Scientist: The target is beta-hydroxyacyl-ACP dehydratase from Dysosmobacter sp.: MLLIDEVNELIPGQRITATFWVDPAREIFKGHCPGAPVLPGVYTMEATAQATDLVLMTKPAYADKVPLFLGINNVKFRKKILPGDTLEIHAELLSERAKKAIATCKCAVYTAGDLAAETGVTIAMR

The starting minibinder is: SKEKKEEKIEKIAFIISLLLFIELIDGFQEVIKKNLSDKEIAEEVNEIFDKAKKRYKKMIKELMSQ

Backbone model:
């Protein structure tokens, strides 16, 4: 269920740039929107959550903890994502309640240089 | 009782989540080894993830022995 195909830059515990190639052969594109299929937004959100996992799990203070997804907020989809698109995913640690091990990453998703989505992902490190 | 059944179901679900995270971490390690050019960061992250997988496997064994 890994969506991330490449990790292009990683500063542990701080930020990541990663790549998700929207393979046209995926089952999700079969038979439901013939002629104009689009990537469902849940896949974009899952990719940002995986990028957030990578940022937080590589922070030394959280290295042996289990990430618990608490929520996604401020979701904006600005451009349709199509089969064959390559998504450039950015996640950056925005805020942290270190004593409770709760952190929020700001995420941005680009395709062909255009901003396609924005999310905020909050995870508790247990 | 109903509460004890729910506790057992939640434990099984948590074990499944840990197994899925181990598989996800295996994938992250492969992607990072393959294409992250900063080899010092790649090795640091690989060691962090090896520790996390060991912790998850230990948690699974402990939960299954209850």
């Amino acid at each position: 269920m890994l969506l991330i195909d490449e990790v292009n830059e990683l500063i542990p515990g701080q930020r990541i740039t990663a790549t998700f190639w929207v393979d046209p052969a995926r089952e999700i594109f079969k038979g439901h929107c013939p002629g104009a299929p689009v990537l469902p937004g849940v896949y974009t959100m899952e990719a940002t959550a995986q990028a957030t996992d990578l940022v937080l799990m590589t922070k030394p203070a959280y290295a042996d903890k289990v990430p618990l997804f608490l929520g996604i907020n401020n979701v904006k989809f600005r451009k349709k994502i199509l089969p064959g698109d390559t998504l450039e995913i950015h996640a950056e640690l925005l805020s942290e309640r270190a004593k409770k091990a709760i952190a929020t990453c700001k995420c941005a998703v680009y395709t062909a240089g255009d901003l396609a989505a924005e999310t905020g992902v909050t995870i508790a490190m247990r | 009782s109903k509460e004890k059944k729910e506790e057992k179901i939640e434990k099984i679900a948590f074990i499944i989540s840990l197994l899925l995270f181990i598989e996800l971490i295996d994938g992250f390690q492969e992607v990072i080894k393959k294409n992250l050019s900063d080899k010092e960061i790649a090795e640091e992250v690989n060691e962090i993830f090896d520790k996390a997988k060991k912790r998850y496997k230990k948690m699974i064994k402990e939960l299954m022995s209850q």

Colleague: All structures and effects of substitutions here are computed predictions, not measurements.

Scientist: Does A52M in the binder help, hurt or make no difference?

Colleague: It is predicted to help. On the binder's second helix, A52 only grazes target A63. The longer methionine rests against both A63 and target M57, probably filling a hydrophobic gap. This mutant becomes the running best.

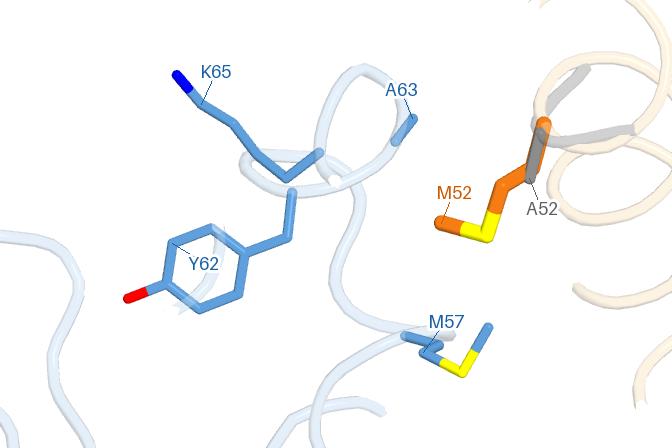
A52M with target M57, Y62, A63 and K65, showing the old side chain in gray, the new in orange and target residues in blue. Dashes in these pictures mark polar contacts in a single prediction; a bond that most other predictions lack is treated as absent in the text.

Scientist: Is L24F/I41L/F49V worth synthesizing for tighter binding?

Colleague: No, it is expected to bind far worse. The original side chains touch target L2, the L10 and P12 pair, and the L54, M57 and T58 patch, respectively. The mutant cannot be placed reliably, so its contacts offer no explanation.

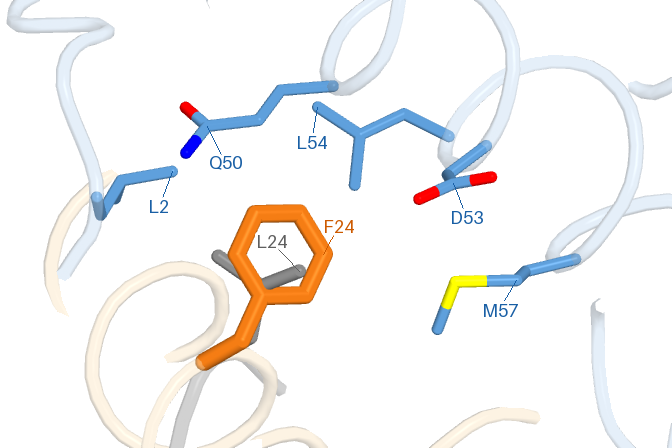
L24F with target L2, Q50, D53, L54 and M57.

Scientist: Is F28M/K51I/R55E/Y56W worth pursuing?

Colleague: No, predicted binding is much weaker, with no dependable bound arrangement. Binder R55 forms a salt bridge with target D64, which glutamate might repel. But the aromatic contacts of binder F28 and Y56 are also at stake, so the cause stays open.

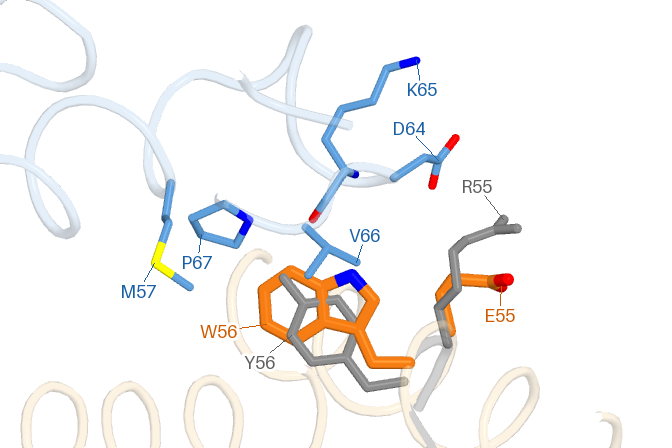
Y56W and R55E, laid onto the earlier design's pose, with target M57, D64, K65, V66 and P67.

Scientist: How would F21H/N35T/I41K fare against the running best?

Colleague: Likely better, and all three substitutions carry forward. Binder H21 still meets target P67, and T35 preserves the hydrogen bond to the target's V7 backbone. Binder K41 trades packing against target L10 and P12 for a hydrogen bond to the L10 backbone. No single substitution can take the credit.

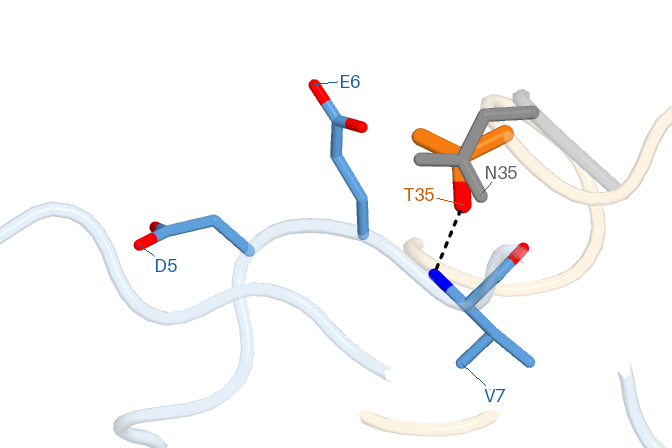
N35T with target D5, E6 and V7.

Scientist: What would you anticipate from F14R/T35E/V45L/R55I?

Colleague: A steep decline in predicted binding, with no trustworthy placement. Arginine replaces a ring lying against target V66, and glutamate arrives beside the acidic target D5 and E6. Either charge could be unwelcome, though that is conjecture.

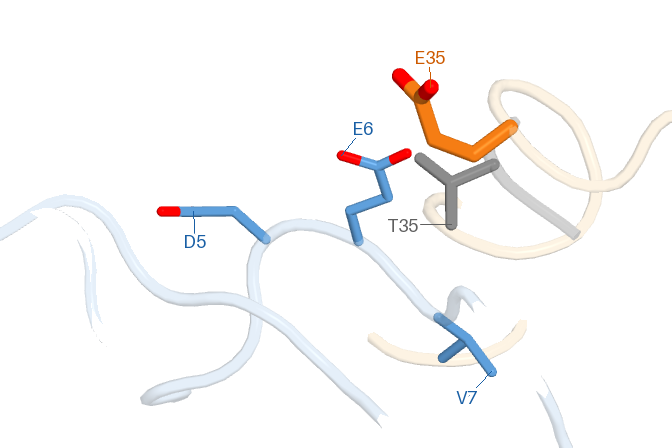
T35E with target D5, E6 and V7.

Scientist: What does S17I do to affinity?

Colleague: Nothing meaningful in the prediction. On the binder's first helix, serine has no consistent partner, and isoleucine only brushes target V66 and L68. Binder H21 gains a hydrogen bond to the target's P67 backbone without evident benefit. The running best stands.

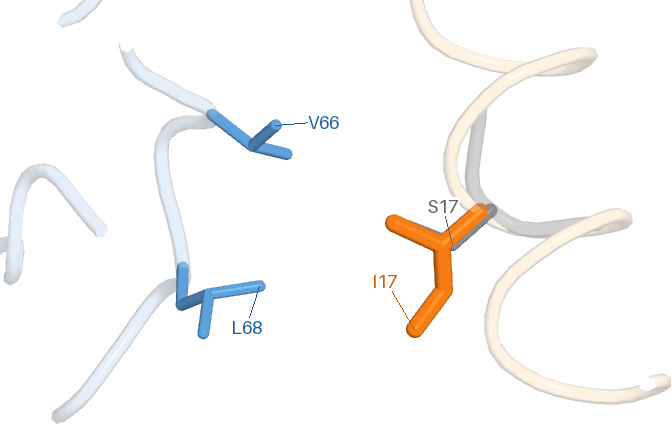
S17I with target V66 and L68.

Scientist: How do you rate H21L/I48W/F49I/R55N?

Colleague: It is predicted to hurt badly. Binder F49 covers target L54, M57 and T58, whereas isoleucine scarcely reaches L54. Losing that broad ring may outweigh the new hydrogen bonds from binder W48 and N55 to the target backbone at M57 and A63.

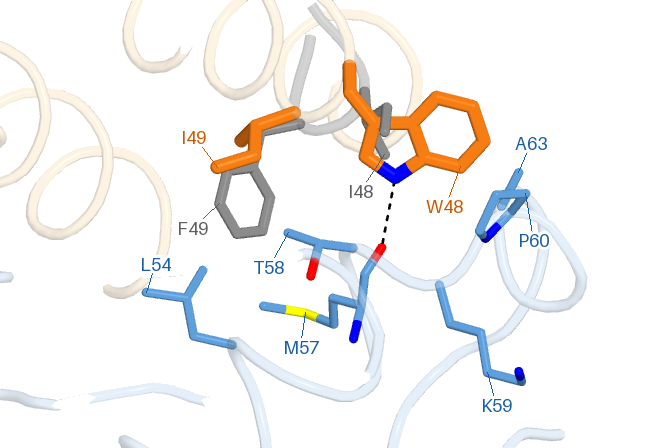
I48W and F49I with target L54, M57, T58, P60 and A63.

Scientist: Would L36Q/F49H/M52S be worth making?

Colleague: No, modelled binding is far worse. Binder Q36 only skims the target strand around V7, H49 retains just target T58, and S52 gives up target M57 while hydrogen bonding to the A63 backbone. Polar side chains seem a poor exchange for this hydrophobic packing.

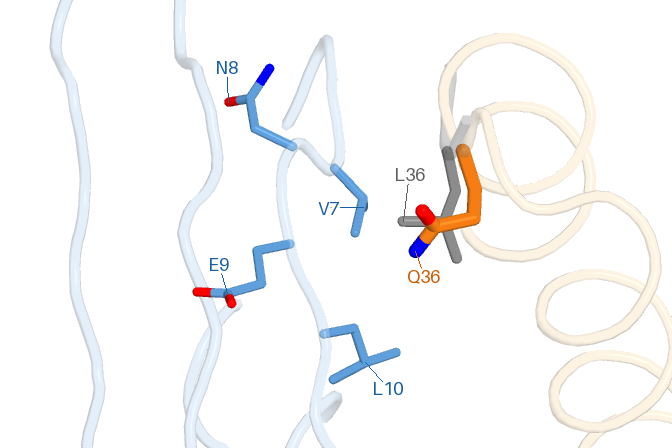
L36Q with target V7, N8, E9 and L10.

Scientist: Should I pursue F14W/S17I/L18Y/I48H?

Colleague: Yes, it is predicted to bind better and becomes the running best. Binder W14 reaches target L68, Y18 stays on target V66, and I17 now settles against both. Binder H48 and H21 gain hydrogen bonds to the target backbone at M57 and P67. Since S17I alone is neutral, the gain presumably needs one or more of its companions.

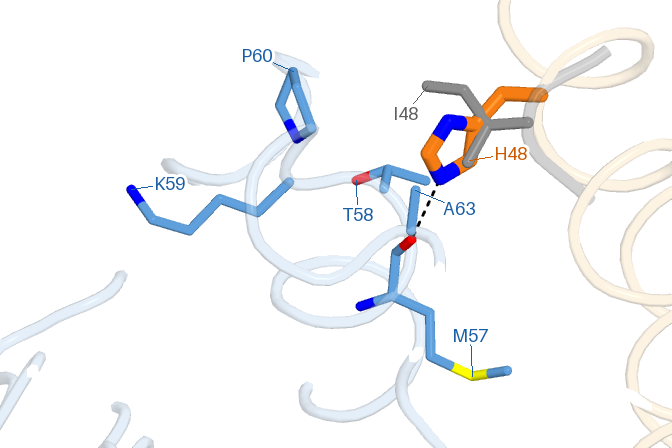
I48H with target M57, T58, K59, P60 and A63.

Scientist: Were the binder to carry V45Y, how would it compare?

Colleague: Likely on par, so valine stays. Tyrosine keeps the contact with target L10, reaches P12 and hydrogen bonds to the L10 backbone. Binder K41 loses its own bond to that backbone, so the changes may cancel.

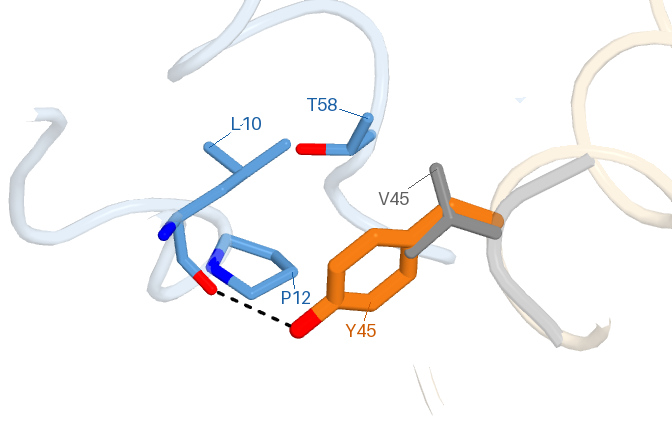
V45Y with target L10, P12 and T58.

Scientist: What outcome would you expect from I17S/Y18I/M52E/R55A?

Colleague: A decline in modelled binding. Binder S17 loses isoleucine's packing against target V66 and L68, and E52 loses target M57. The bond from binder H21 to target P67 also disappears. Thinner hydrophobic coverage is a plausible cause.

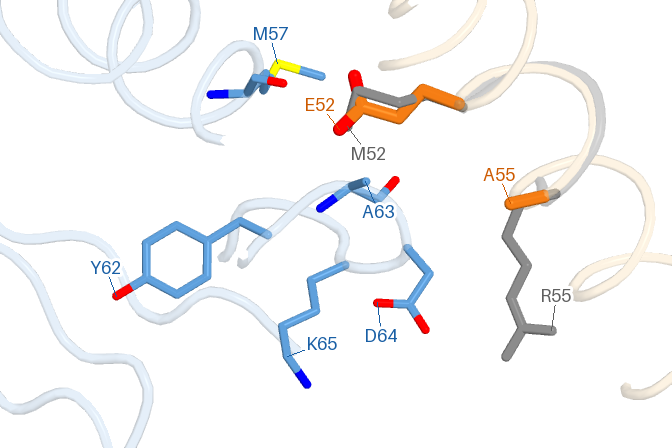
M52E and R55A with target M57, A63, D64 and K65.

Scientist: How does K41T affect affinity?

Colleague: Predicted affinity holds steady. Threonine drops the hydrogen bond to the target's L10 backbone and leans on target P12, suggesting that the bond is replaceable. The running best keeps lysine.

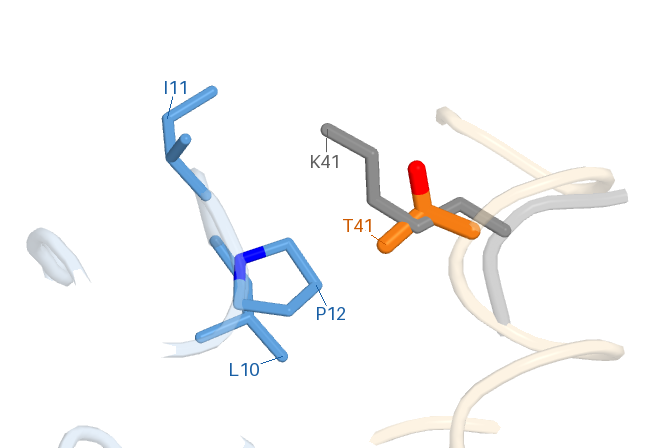
K41T with target L10, I11 and P12.

Scientist: Is I25E/K41F/Y56R helpful, harmful or neutral?

Colleague: Very harmful, by the prediction. Binder E25 still touches target M57, but puts a charge against a nonpolar side chain, which may be costly. Binder R56 keeps the hydrogen bond to the target's K65 backbone but loses the packing there, and binder I17 comes away from target V66 and L68.

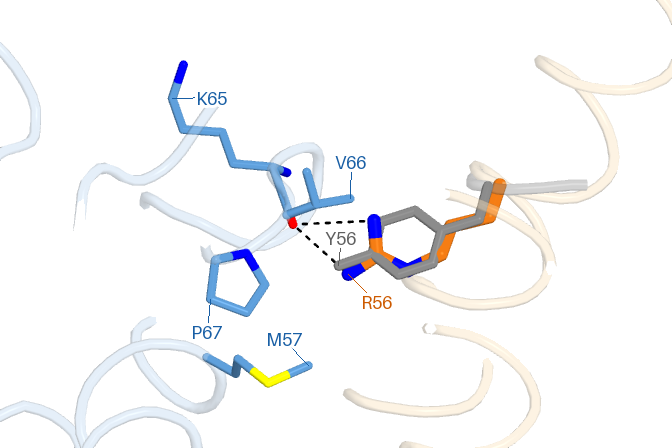
Y56R with target M57, K65, V66 and P67.

Scientist: If I want tighter binding, is H21F worth synthesizing?

Colleague: Probably not, as computed binding looks unchanged. Both rings lie against target V66 and P67. Phenylalanine forfeits the bond to the P67 backbone but adds target M57, apparently an even trade. Histidine stays.

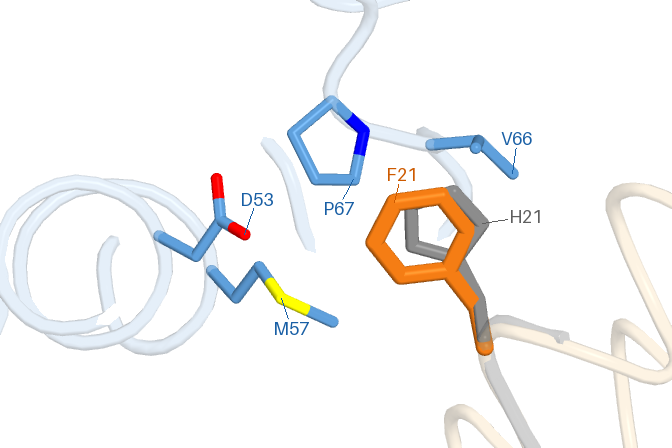
H21F with target D53, M57, V66 and P67.

Scientist: Is I32L/K41Y/R55K/Y56L worth following up?

Colleague: No, it is predicted to bind much worse. Binder L32, Y41 and K55 preserve their predecessors' contacts, but L56 loses both the packing and the backbone hydrogen bond at target K65. That makes Y56L the leading suspect, though binder I17 also slips off target V66.

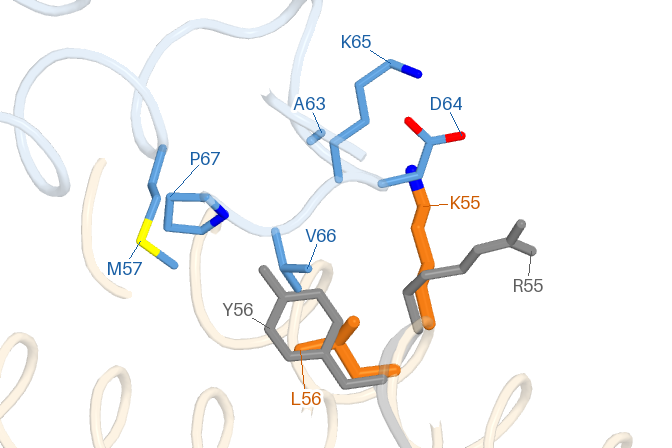
Y56L and R55K with target M57, D64, K65 and V66.

Scientist: How would L24K/F28R/T35W/R55N fare?

Colleague: Likely far worse than the running best. Binder F28 nestles among target L2, Q50, D53 and L54. Arginine forms a salt bridge with D53 but abandons L2 and Q50. Binder W35 bonds to the target backbone at D5 instead of V7, and binder I17 loses its packing. Any of these could contribute.

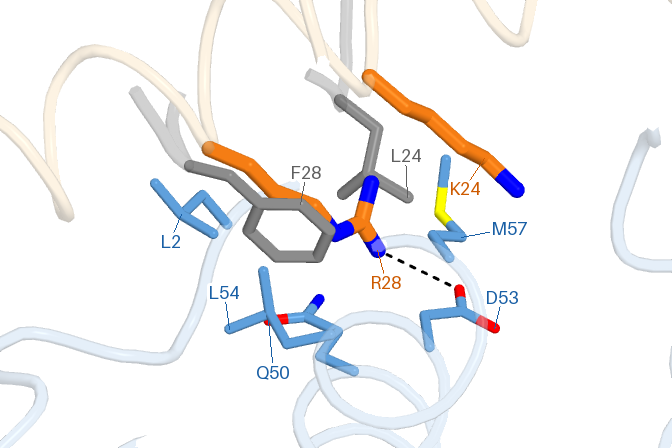
F28R and L24K with target L2, Q50, D53, L54 and M57.

Scientist: What do you anticipate for T35K?

Colleague: A decline in predicted binding. Lysine still touches target E6 but loses the hydrogen bond to the V7 backbone, while binder I32 and L36 lose contact with target V7 and E9, respectively. Asparagine and threonine both make that bond, so a short polar side chain may secure this end of the helix.

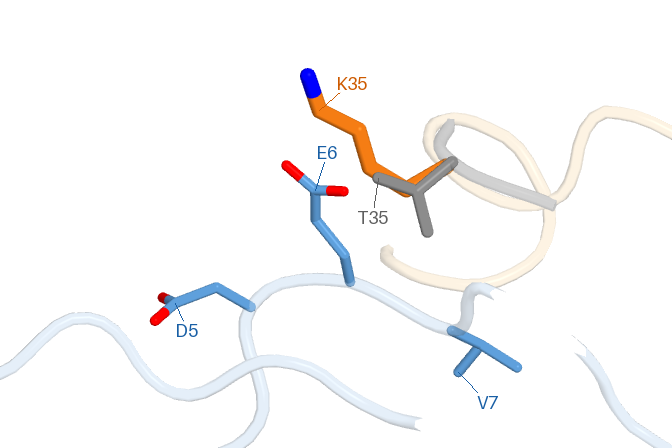
T35K with target D5, E6 and V7.

Scientist: Which design comes out best overall?

Colleague: The one carrying F14W/S17I/L18Y/F21H/N35T/I41K/I48H/A52M. Its interface is modelled with confidence, and it is predicted to bind far better than the start: SKEKKEEKIEKIAWIIIYLLHIELIDGFQEVIKKTLSDKEKAEEVNEHFDKMKKRYKKMIKELMSQ

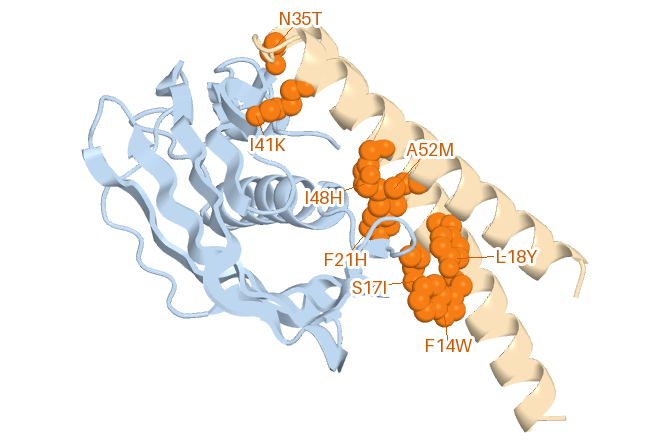
The final complex, with the target pale blue, the binder pale orange and side chains that differ from the start as orange spheres.

Scientist: What does this target want from a binder?

Colleague: The predictions favor hydrophobic coverage of the target helix around L54, M57 and T58, supplied by binder I25, F28, F49 and M52, and of the target strand at V66 to L68, supplied by binder W14, I17, Y18 and either histidine or phenylalanine at 21. They also favor hydrogen bonds to the target backbone, from a short polar residue at binder 35 to V7 and from tyrosine at binder 56 to K65. Single substitutions support the choices at 35 and 52, while most others rest on combined changes. Binder 41 also accepts threonine, and 45 tyrosine.

The predictions argue against replacing binder F28, F49 or Y56, putting charges against target M57, or placing long side chains at binder 35. Keeping binder R55 beside target D64 is prudent, although its role is never isolated. A new hydrogen bond or salt bridge should not be expected to make up for lost central packing.